The target is a GNAT family N-acetyltransferase.

Target sequence: MDTLNFDLLAPIKLPLAKKIYKSHYPAAKPKSDERIITAQVGSQLCALVRFRSIENCRLMTGMLVIPDYRLQGVGHKLMQHLVQQELAEQDFCFALAHLETFYCQHGFQTIDKDALPNALKQLFLRYIQGGKSLVAMQYVDPN

Starting binder: SEERQRFKRRAYPYLLAFEDRFGGNDEGIDFYLELLEAVEKNTITLEELERAIAAFKARKESQ

Folding the sequences together gives this model.
């Protein structure tokens, strides 16, 4: 695979994200107020992830590697970029249980739902009520 | 440059109006992205942008 590049998706390009999520992750609809990071080779999109601001925190959500690029380390390279350039201790994710180890490899730690900031705890409880098997995780600055 | 940014500010309203009307399906989104690329690469004038949008509208109305 040629070199991956990473960009902050310009708001005018939100329809690209909407199309990709509609095709591959329809439950995870992007919003205009989210910060979206893309991974690509040249102009070929390979992966996306979104950051939703909730009060004084961010929820990292909608992690998607496009099917043609799966199992080639794209998700790991995107996470490495985020660790170096984006993530901070106000960043959380609600990981599917089978993905917990993946996020642990990239600076996230599983936390008790009662350790979540209140706004994120309320959101987490709503998602669990919907039947999803999720774990709450927080990014931990290695310093 | 300032001239490229001024052009984009004039072109973007046309793109947003197009997306609002035709962005509900893949054909509309694909065309939007082609137009956006042309605007970003400065390979289309405002007159050509308006004509391309009008041609798309005409094709959709004839279906």
């Amino acid at each position: 695979m040629d070199t991956l590049n990473f960009d902050l998706l310009a708001p005018i390009k939100l329809p690209l994200a909407k199309k990709i999520y509609k095709s591959h992750y329809p439950a995870a609809k992007p919003k205009s107020d989210e910060r979206i990071i893309t991974a690509q080779v040249g102009s070929q999109l390979c992966a996306l992830v979104r950051f939703r601001s909730i009060e004084n925190c961010r929820l990292m959500t909608g992690m998607l590697v496009i099917p043609d690029y799966r199992l080639q380390g794209v998700g790991h390279k995107l996470m490495q970029h985020l660790v170096q350039q984006e993530l901070a201790e106000q960043d959380f994710c609600f990981a599917l249980a089978h993905l917990e180890t993946f996020y642990c490899q990239h600076g996230f730690q599983t936390i008790d739902k009662d350790a979540l900031p209140n706004a994120l705890k309320q959101l987490f409880l709503r998602y669990i009520q919907g039947g999803k098997s999720l774990v709450a995780m927080q990014y931990v600055d290695p310093n | 440059s300032e001239e490229r940014q001024r052009f984009k500010r004039r072109a973007y309203p046309y793109l947003l109006a197009f997306e609002d009307r035709f962005g509900g399906n893949d054909e509309g989104i694909d065309f939007y992205l082609e137009l956006l690329e042309a605007v970003e690469k400065n390979t289309i004038t405002l007159e050509e942008l308006e004509r391309a949008i009008a041609a798309f509208k005409a094709r959709k109305e004839s279906q």

Every structure and every change in binding described here is a prediction, not a measurement.

## Mutant 1

Q: The binder's E19 and Y32 rest against target P15, and Y32 also hydrogen-bonds to the backbone of target I12. What follows from swapping E to W at position 19 and Y to W at position 32?

A: The mutant is predicted to bind worse, with no reliable bound structure. Either tryptophan may be too bulky.

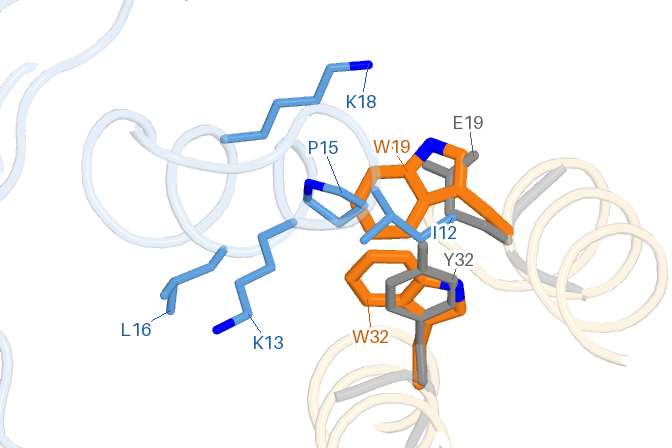
Tryptophans at 19 and 32 are overlaid on the parent's pose near target I12, P15 and K18, with old side chains gray, new ones orange and target residues blue. In every panel, a dashed line is a polar contact in that particular model; some don't hold up in repeat predictions, and the text doesn't count them.

## Mutant 2

Q: Binder L36 lies against target I12 and K13. How does L to S at position 36 fare?

A: The predicted effect is negative, and the binder's placement becomes uncertain. Small, polar serine probably cannot replace leucine's hydrophobic contact.

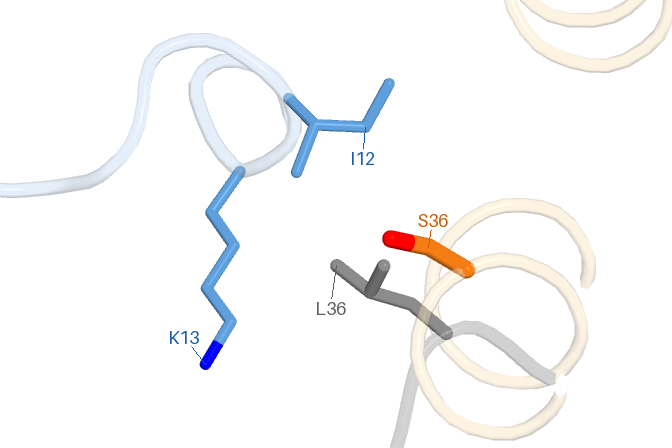
L to S at position 36, beside target I12 and K13.

## Mutant 3

Q: Binder D30 forms a salt bridge with target K19, while Y32 meets target I12 and P15. What about D to E at position 30 with Y to W at position 32?

A: Predicted binding is worse, and no dependable pose emerges. Glutamate's extra length or the loss of tyrosine's hydroxyl could be responsible.

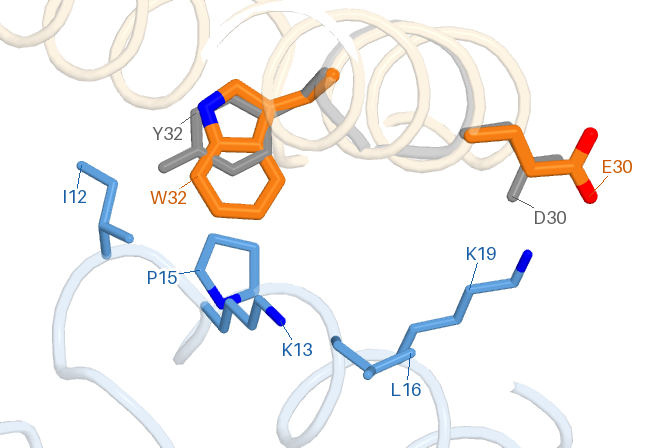
Binder E30 and W32, overlaid on the parent's pose near target I12, P15 and K19.

## Mutant 4

Q: Binder L33 touches target L16, and L36 touches target I12 and K13. What do L to F at position 33 and L to R at position 36 do?

A: Their predicted effect is negative. The pose is unresolved, but a ring or a charge may fit poorly where leucine sat.

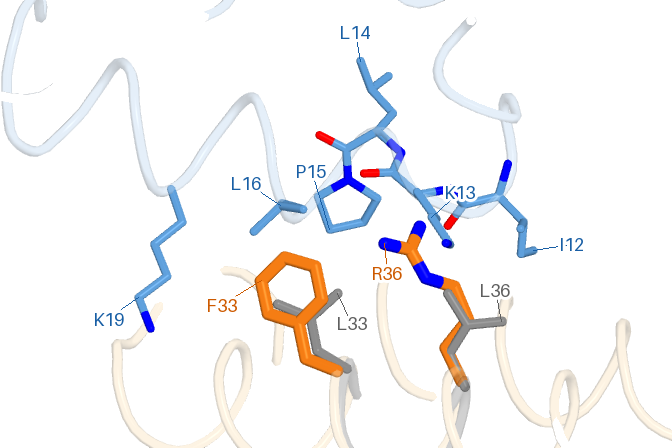
Binder F33 and R36, overlaid on the parent's pose near target I12, K13 and L16.

## Mutant 5

Q: Binder E19 and I29 both contact target P15, and I29 also reaches target K19. How do E to Y at position 19 and I to Y at position 29 affect binding?

A: This pair is predicted to bind worse, without a settled pose. The rings might crowd the target's proline.

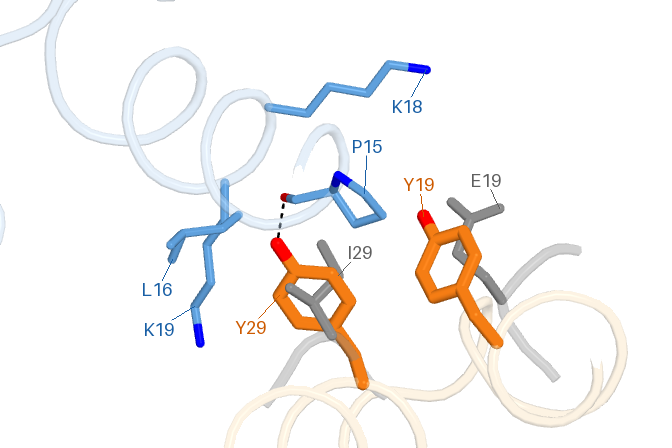
New tyrosines at 19 and 29, near target P15, K18 and K19.

## Mutant 6

Q: Binder E19, in the first helix, sits against target P15. What comes of E to D at position 19?

A: The mutant is predicted to bind far better and becomes the parent sequence. D19 forms a salt bridge with target K18, and binder L15 now meets target I12. The shorter side chain probably positions the same charge more favorably.

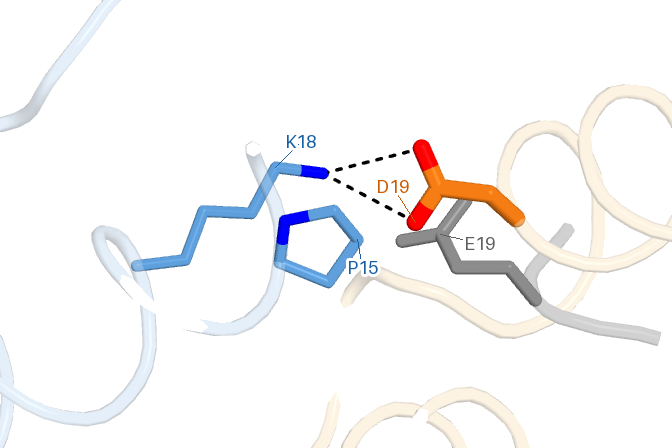
E to D at position 19, beside target P15 and K18.

## Mutant 7

Q: Binder L16 leans on target I12, and Y32 engages target I12 and P15. What happens with L to W at position 16 and Y to W at position 32?

A: The predicted effect is strongly negative, leaving no trustworthy pose. There may be too little room for tryptophan around target I12.

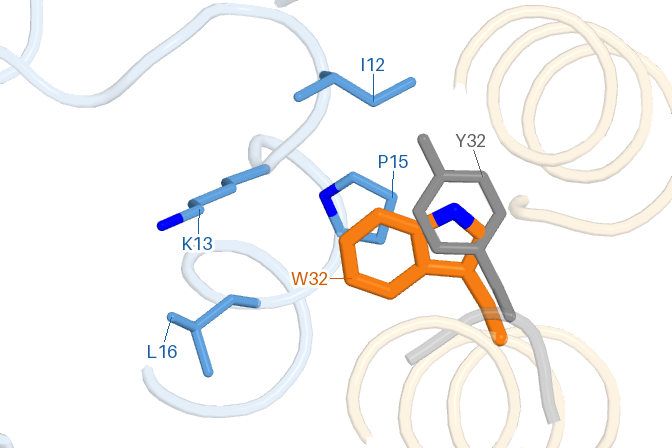
Y to W at position 32, near target I12 and P15.

## Mutant 8

Q: Binder D19 pairs with target K18, and L33 now covers target P15 and L16. What about D to E at position 19 with L to V at position 33?

A: Predicted binding is far worse, and the pose is uncertain. Restoring glutamate undoes the earlier gain and could explain this alone, so valine's part is unclear.

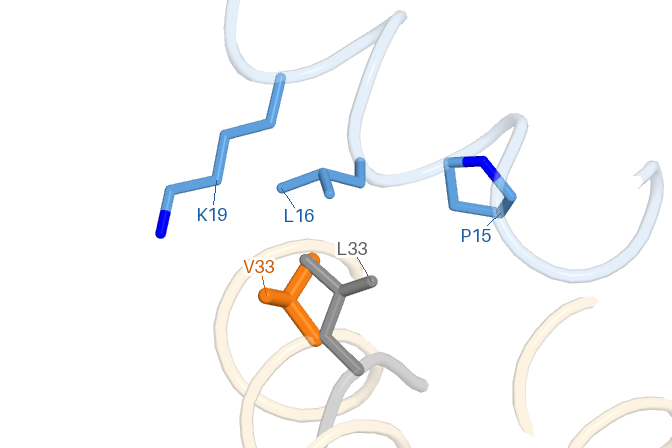
L to V at position 33, near target P15, L16 and K19.

## Mutant 9

Q: Binder L16 contacts target I12, while binder L33 contacts target P15 and L16. How do L to I at position 16 and L to F at position 33 fare?

A: The mutant is predicted to bind far worse and cannot be placed reliably. Both swaps stay hydrophobic, suggesting that shape matters at one or both sites.

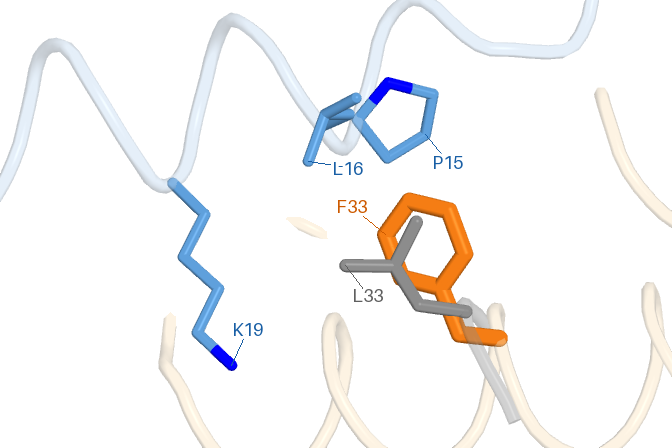
L to F at position 33, near target P15, L16 and K19.

## Mutant 10

Q: Binder D19 bridges to target K18, and Y32 meets target I12 and P15. What follows from D to E at position 19 plus Y to W at position 32?

A: A large negative effect is predicted, with no clear pose. Every mutant carrying W32 has lost ground, but never with that swap alone, and losing D19 may suffice here.

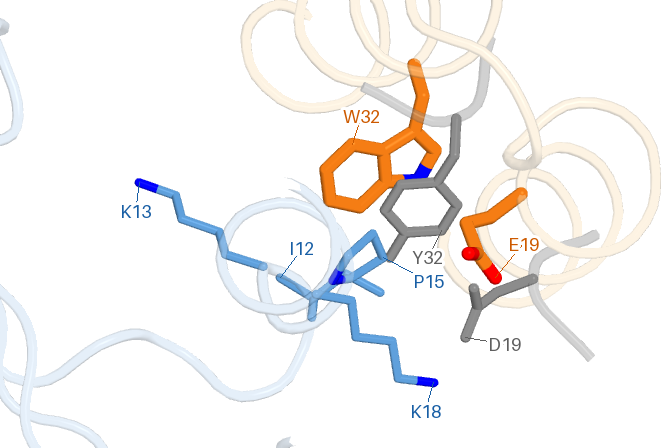
The swaps to E19 and W32, near target I12, P15 and K18.

## Mutant 11

Q: Binder Y12 rests on target I12, and L33 on target P15 and L16. What do Y to G at position 12 and L to V at position 33 do?

A: Binding is predicted to be far worse, with the complex unresolved. Both swaps remove hydrophobic surface, and glycine may also loosen the first helix.

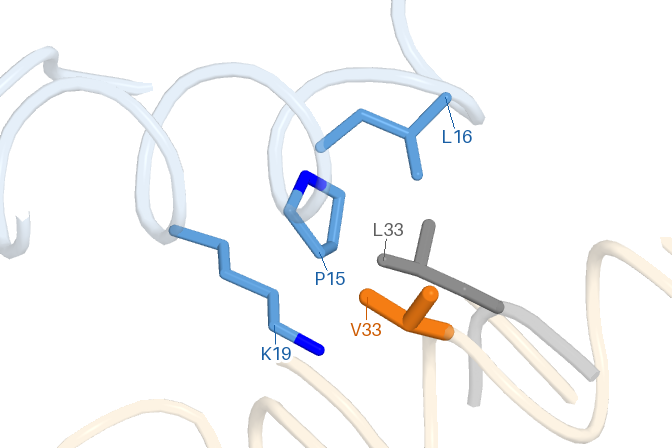
L to V at position 33, beside target P15 and L16.

## Mutant 12

Q: Binder D26 lies against target K22 in a salt bridge, and L33 touches target P15 and L16. What about D to T at position 26 with L to E at position 33?

A: The predicted effect is strongly negative, and no reliable pose remains. Placing a charge against a hydrophobic patch is a plausible cause, though neither swap is isolated.

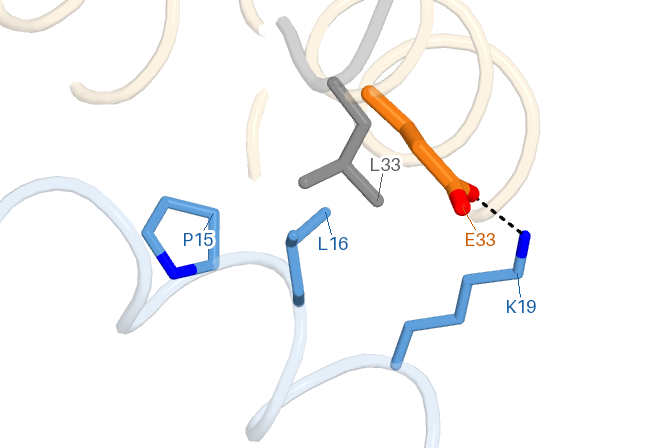
L to E at position 33, near target P15, L16 and K19.

## Mutant 13

Q: Binder loop residue N25 grazes target K22, while L36 meets target I12 and K13. How do N to E at position 25 and L to T at position 36 fare?

A: This mutant is predicted to bind far worse, its placement unclear. Like serine earlier, threonine may be too small and polar for position 36, although E25 could contribute.

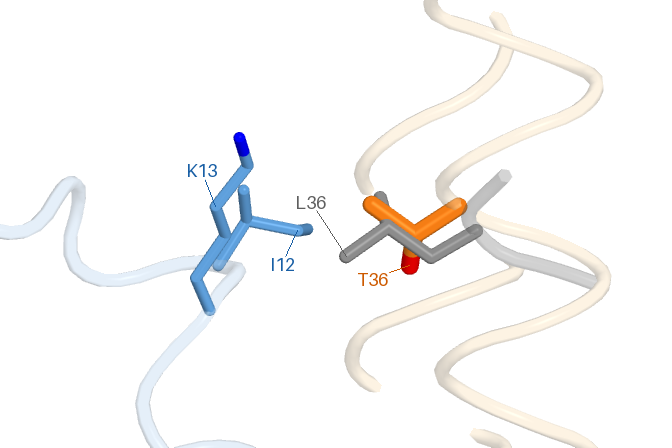
L to T at position 36, beside target I12 and K13.

## Mutant 14

Q: Binder D19 pairs with target K18. What comes of D to F at position 19?

A: Predicted binding is far worse, without a dependable pose. Phenylalanine cannot form the salt bridge, which likely explains the loss.

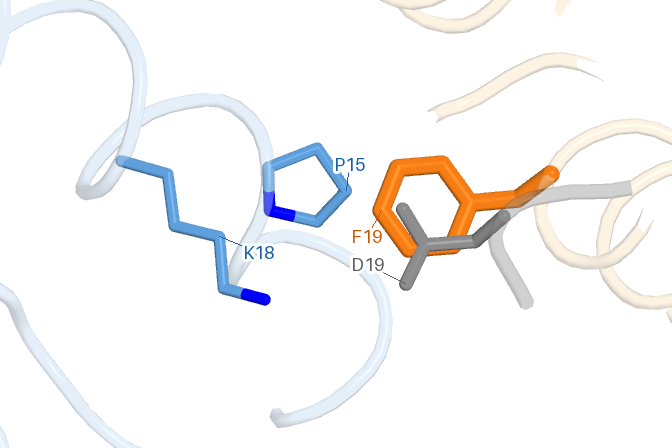
D to F at position 19, beside target P15 and K18.

## Mutant 15

Q: Binder N25 brushes target K22, and D26 forms a salt bridge with that lysine. What happens with N to S at position 25 and D to E at position 26?

A: The predicted effect is positive, and both swaps join the parent sequence. S25 and E26 only graze target K22, and the salt bridge is gone, so the contacts do not explain the gain.

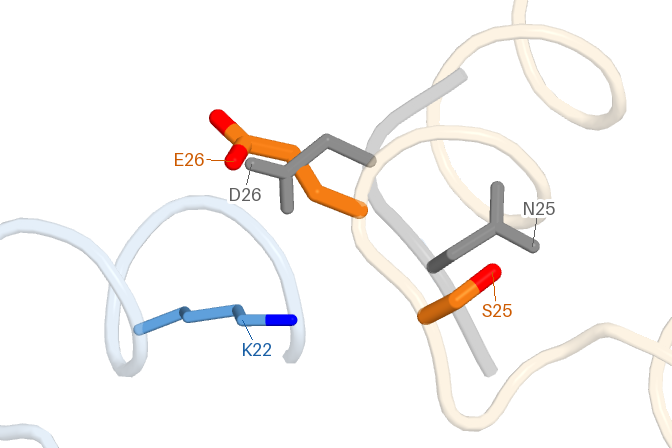
The swaps to S25 and E26, near target K22.

## Mutant 16

Q: Binder G24 and E26 each make only glancing contact with target K22. What about G to D at position 24 with E to T at position 26?

A: The mutant is predicted to bind better and becomes the parent sequence. D24 makes a backbone hydrogen bond to target K22, which T26 just brushes. That bond, or an acid near the lysine, may help, but neither swap is tested alone.

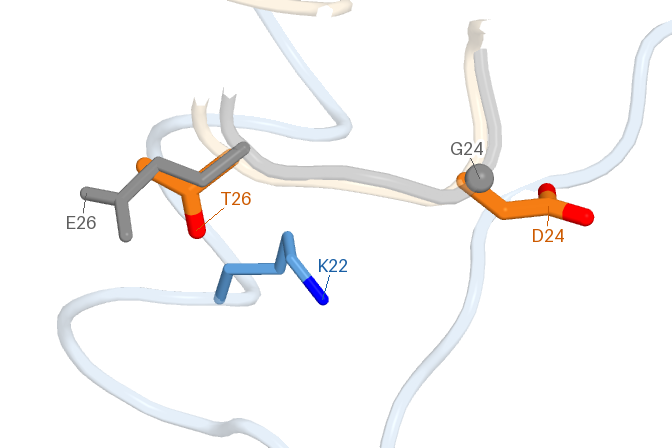
The swaps to D24 and T26, near target K22.

## Mutant 17

Q: Binder S1 has no lasting contact with the target. What does S to D at position 1 do?

A: Predicted binding is essentially unchanged, so the parent sequence stays. D1 also makes no steady contact, probably because this end lies away from the interface.

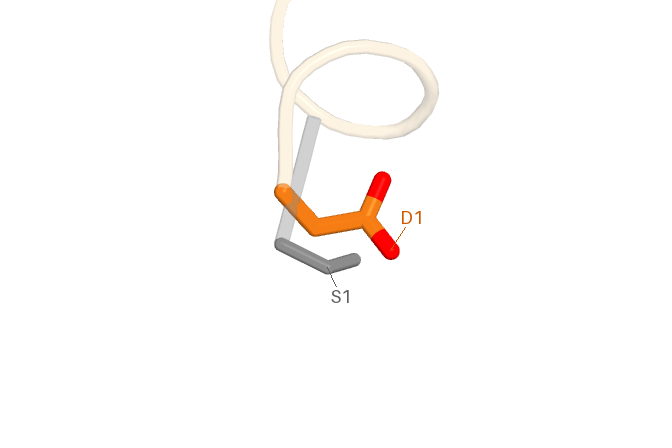
S to D at position 1, with no target residue close enough to draw.

## What the predictions favor

The best design overall is mutant 16, predicted to bind far better than the start, with a confidently modelled interface. It carries D19, D24, S25 and T26.

Final binder: SEERQRFKRRAYPYLLAFDDRFGDSTEGIDFYLELLEAVEKNTITLEELERAIAAFKARKESQ

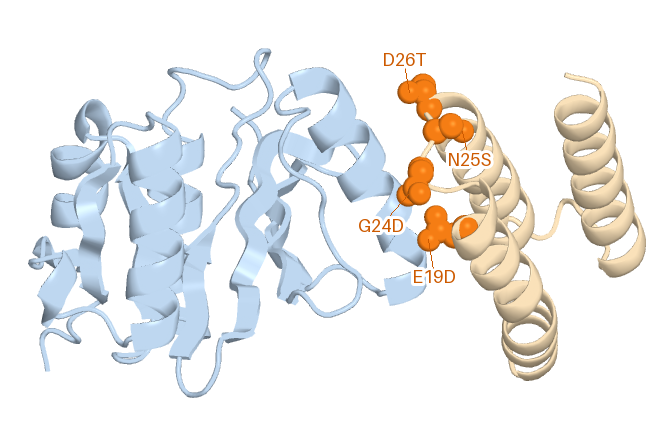
The final complex, with the target pale blue, the binder pale orange and side chains that differ from the start as orange spheres.

The predictions favor a binder that covers the target's hydrophobic I12, P15 and L16 and offers acids to the neighboring lysines. Binder Y12, L15, L16 and L36 gather around target I12, while binder I29 and L33 supply aliphatic packing around target P15. Binder Y32 combines packing with a hydrogen bond to the target's backbone.

The clearest preference is for aspartate at binder position 19, facing target K18, over either glutamate or phenylalanine. Binder D30 pairs with target K19, and the loop's G23 and D24 make backbone hydrogen bonds to target K18 and K22, respectively. A salt bridge from position 26 appears dispensable.

The predictions argue against a small polar residue at binder position 36. On the weaker evidence of paired swaps, they also discourage larger aromatics at 16, 29 and 32, glycine at 12, and replacing leucine at 33.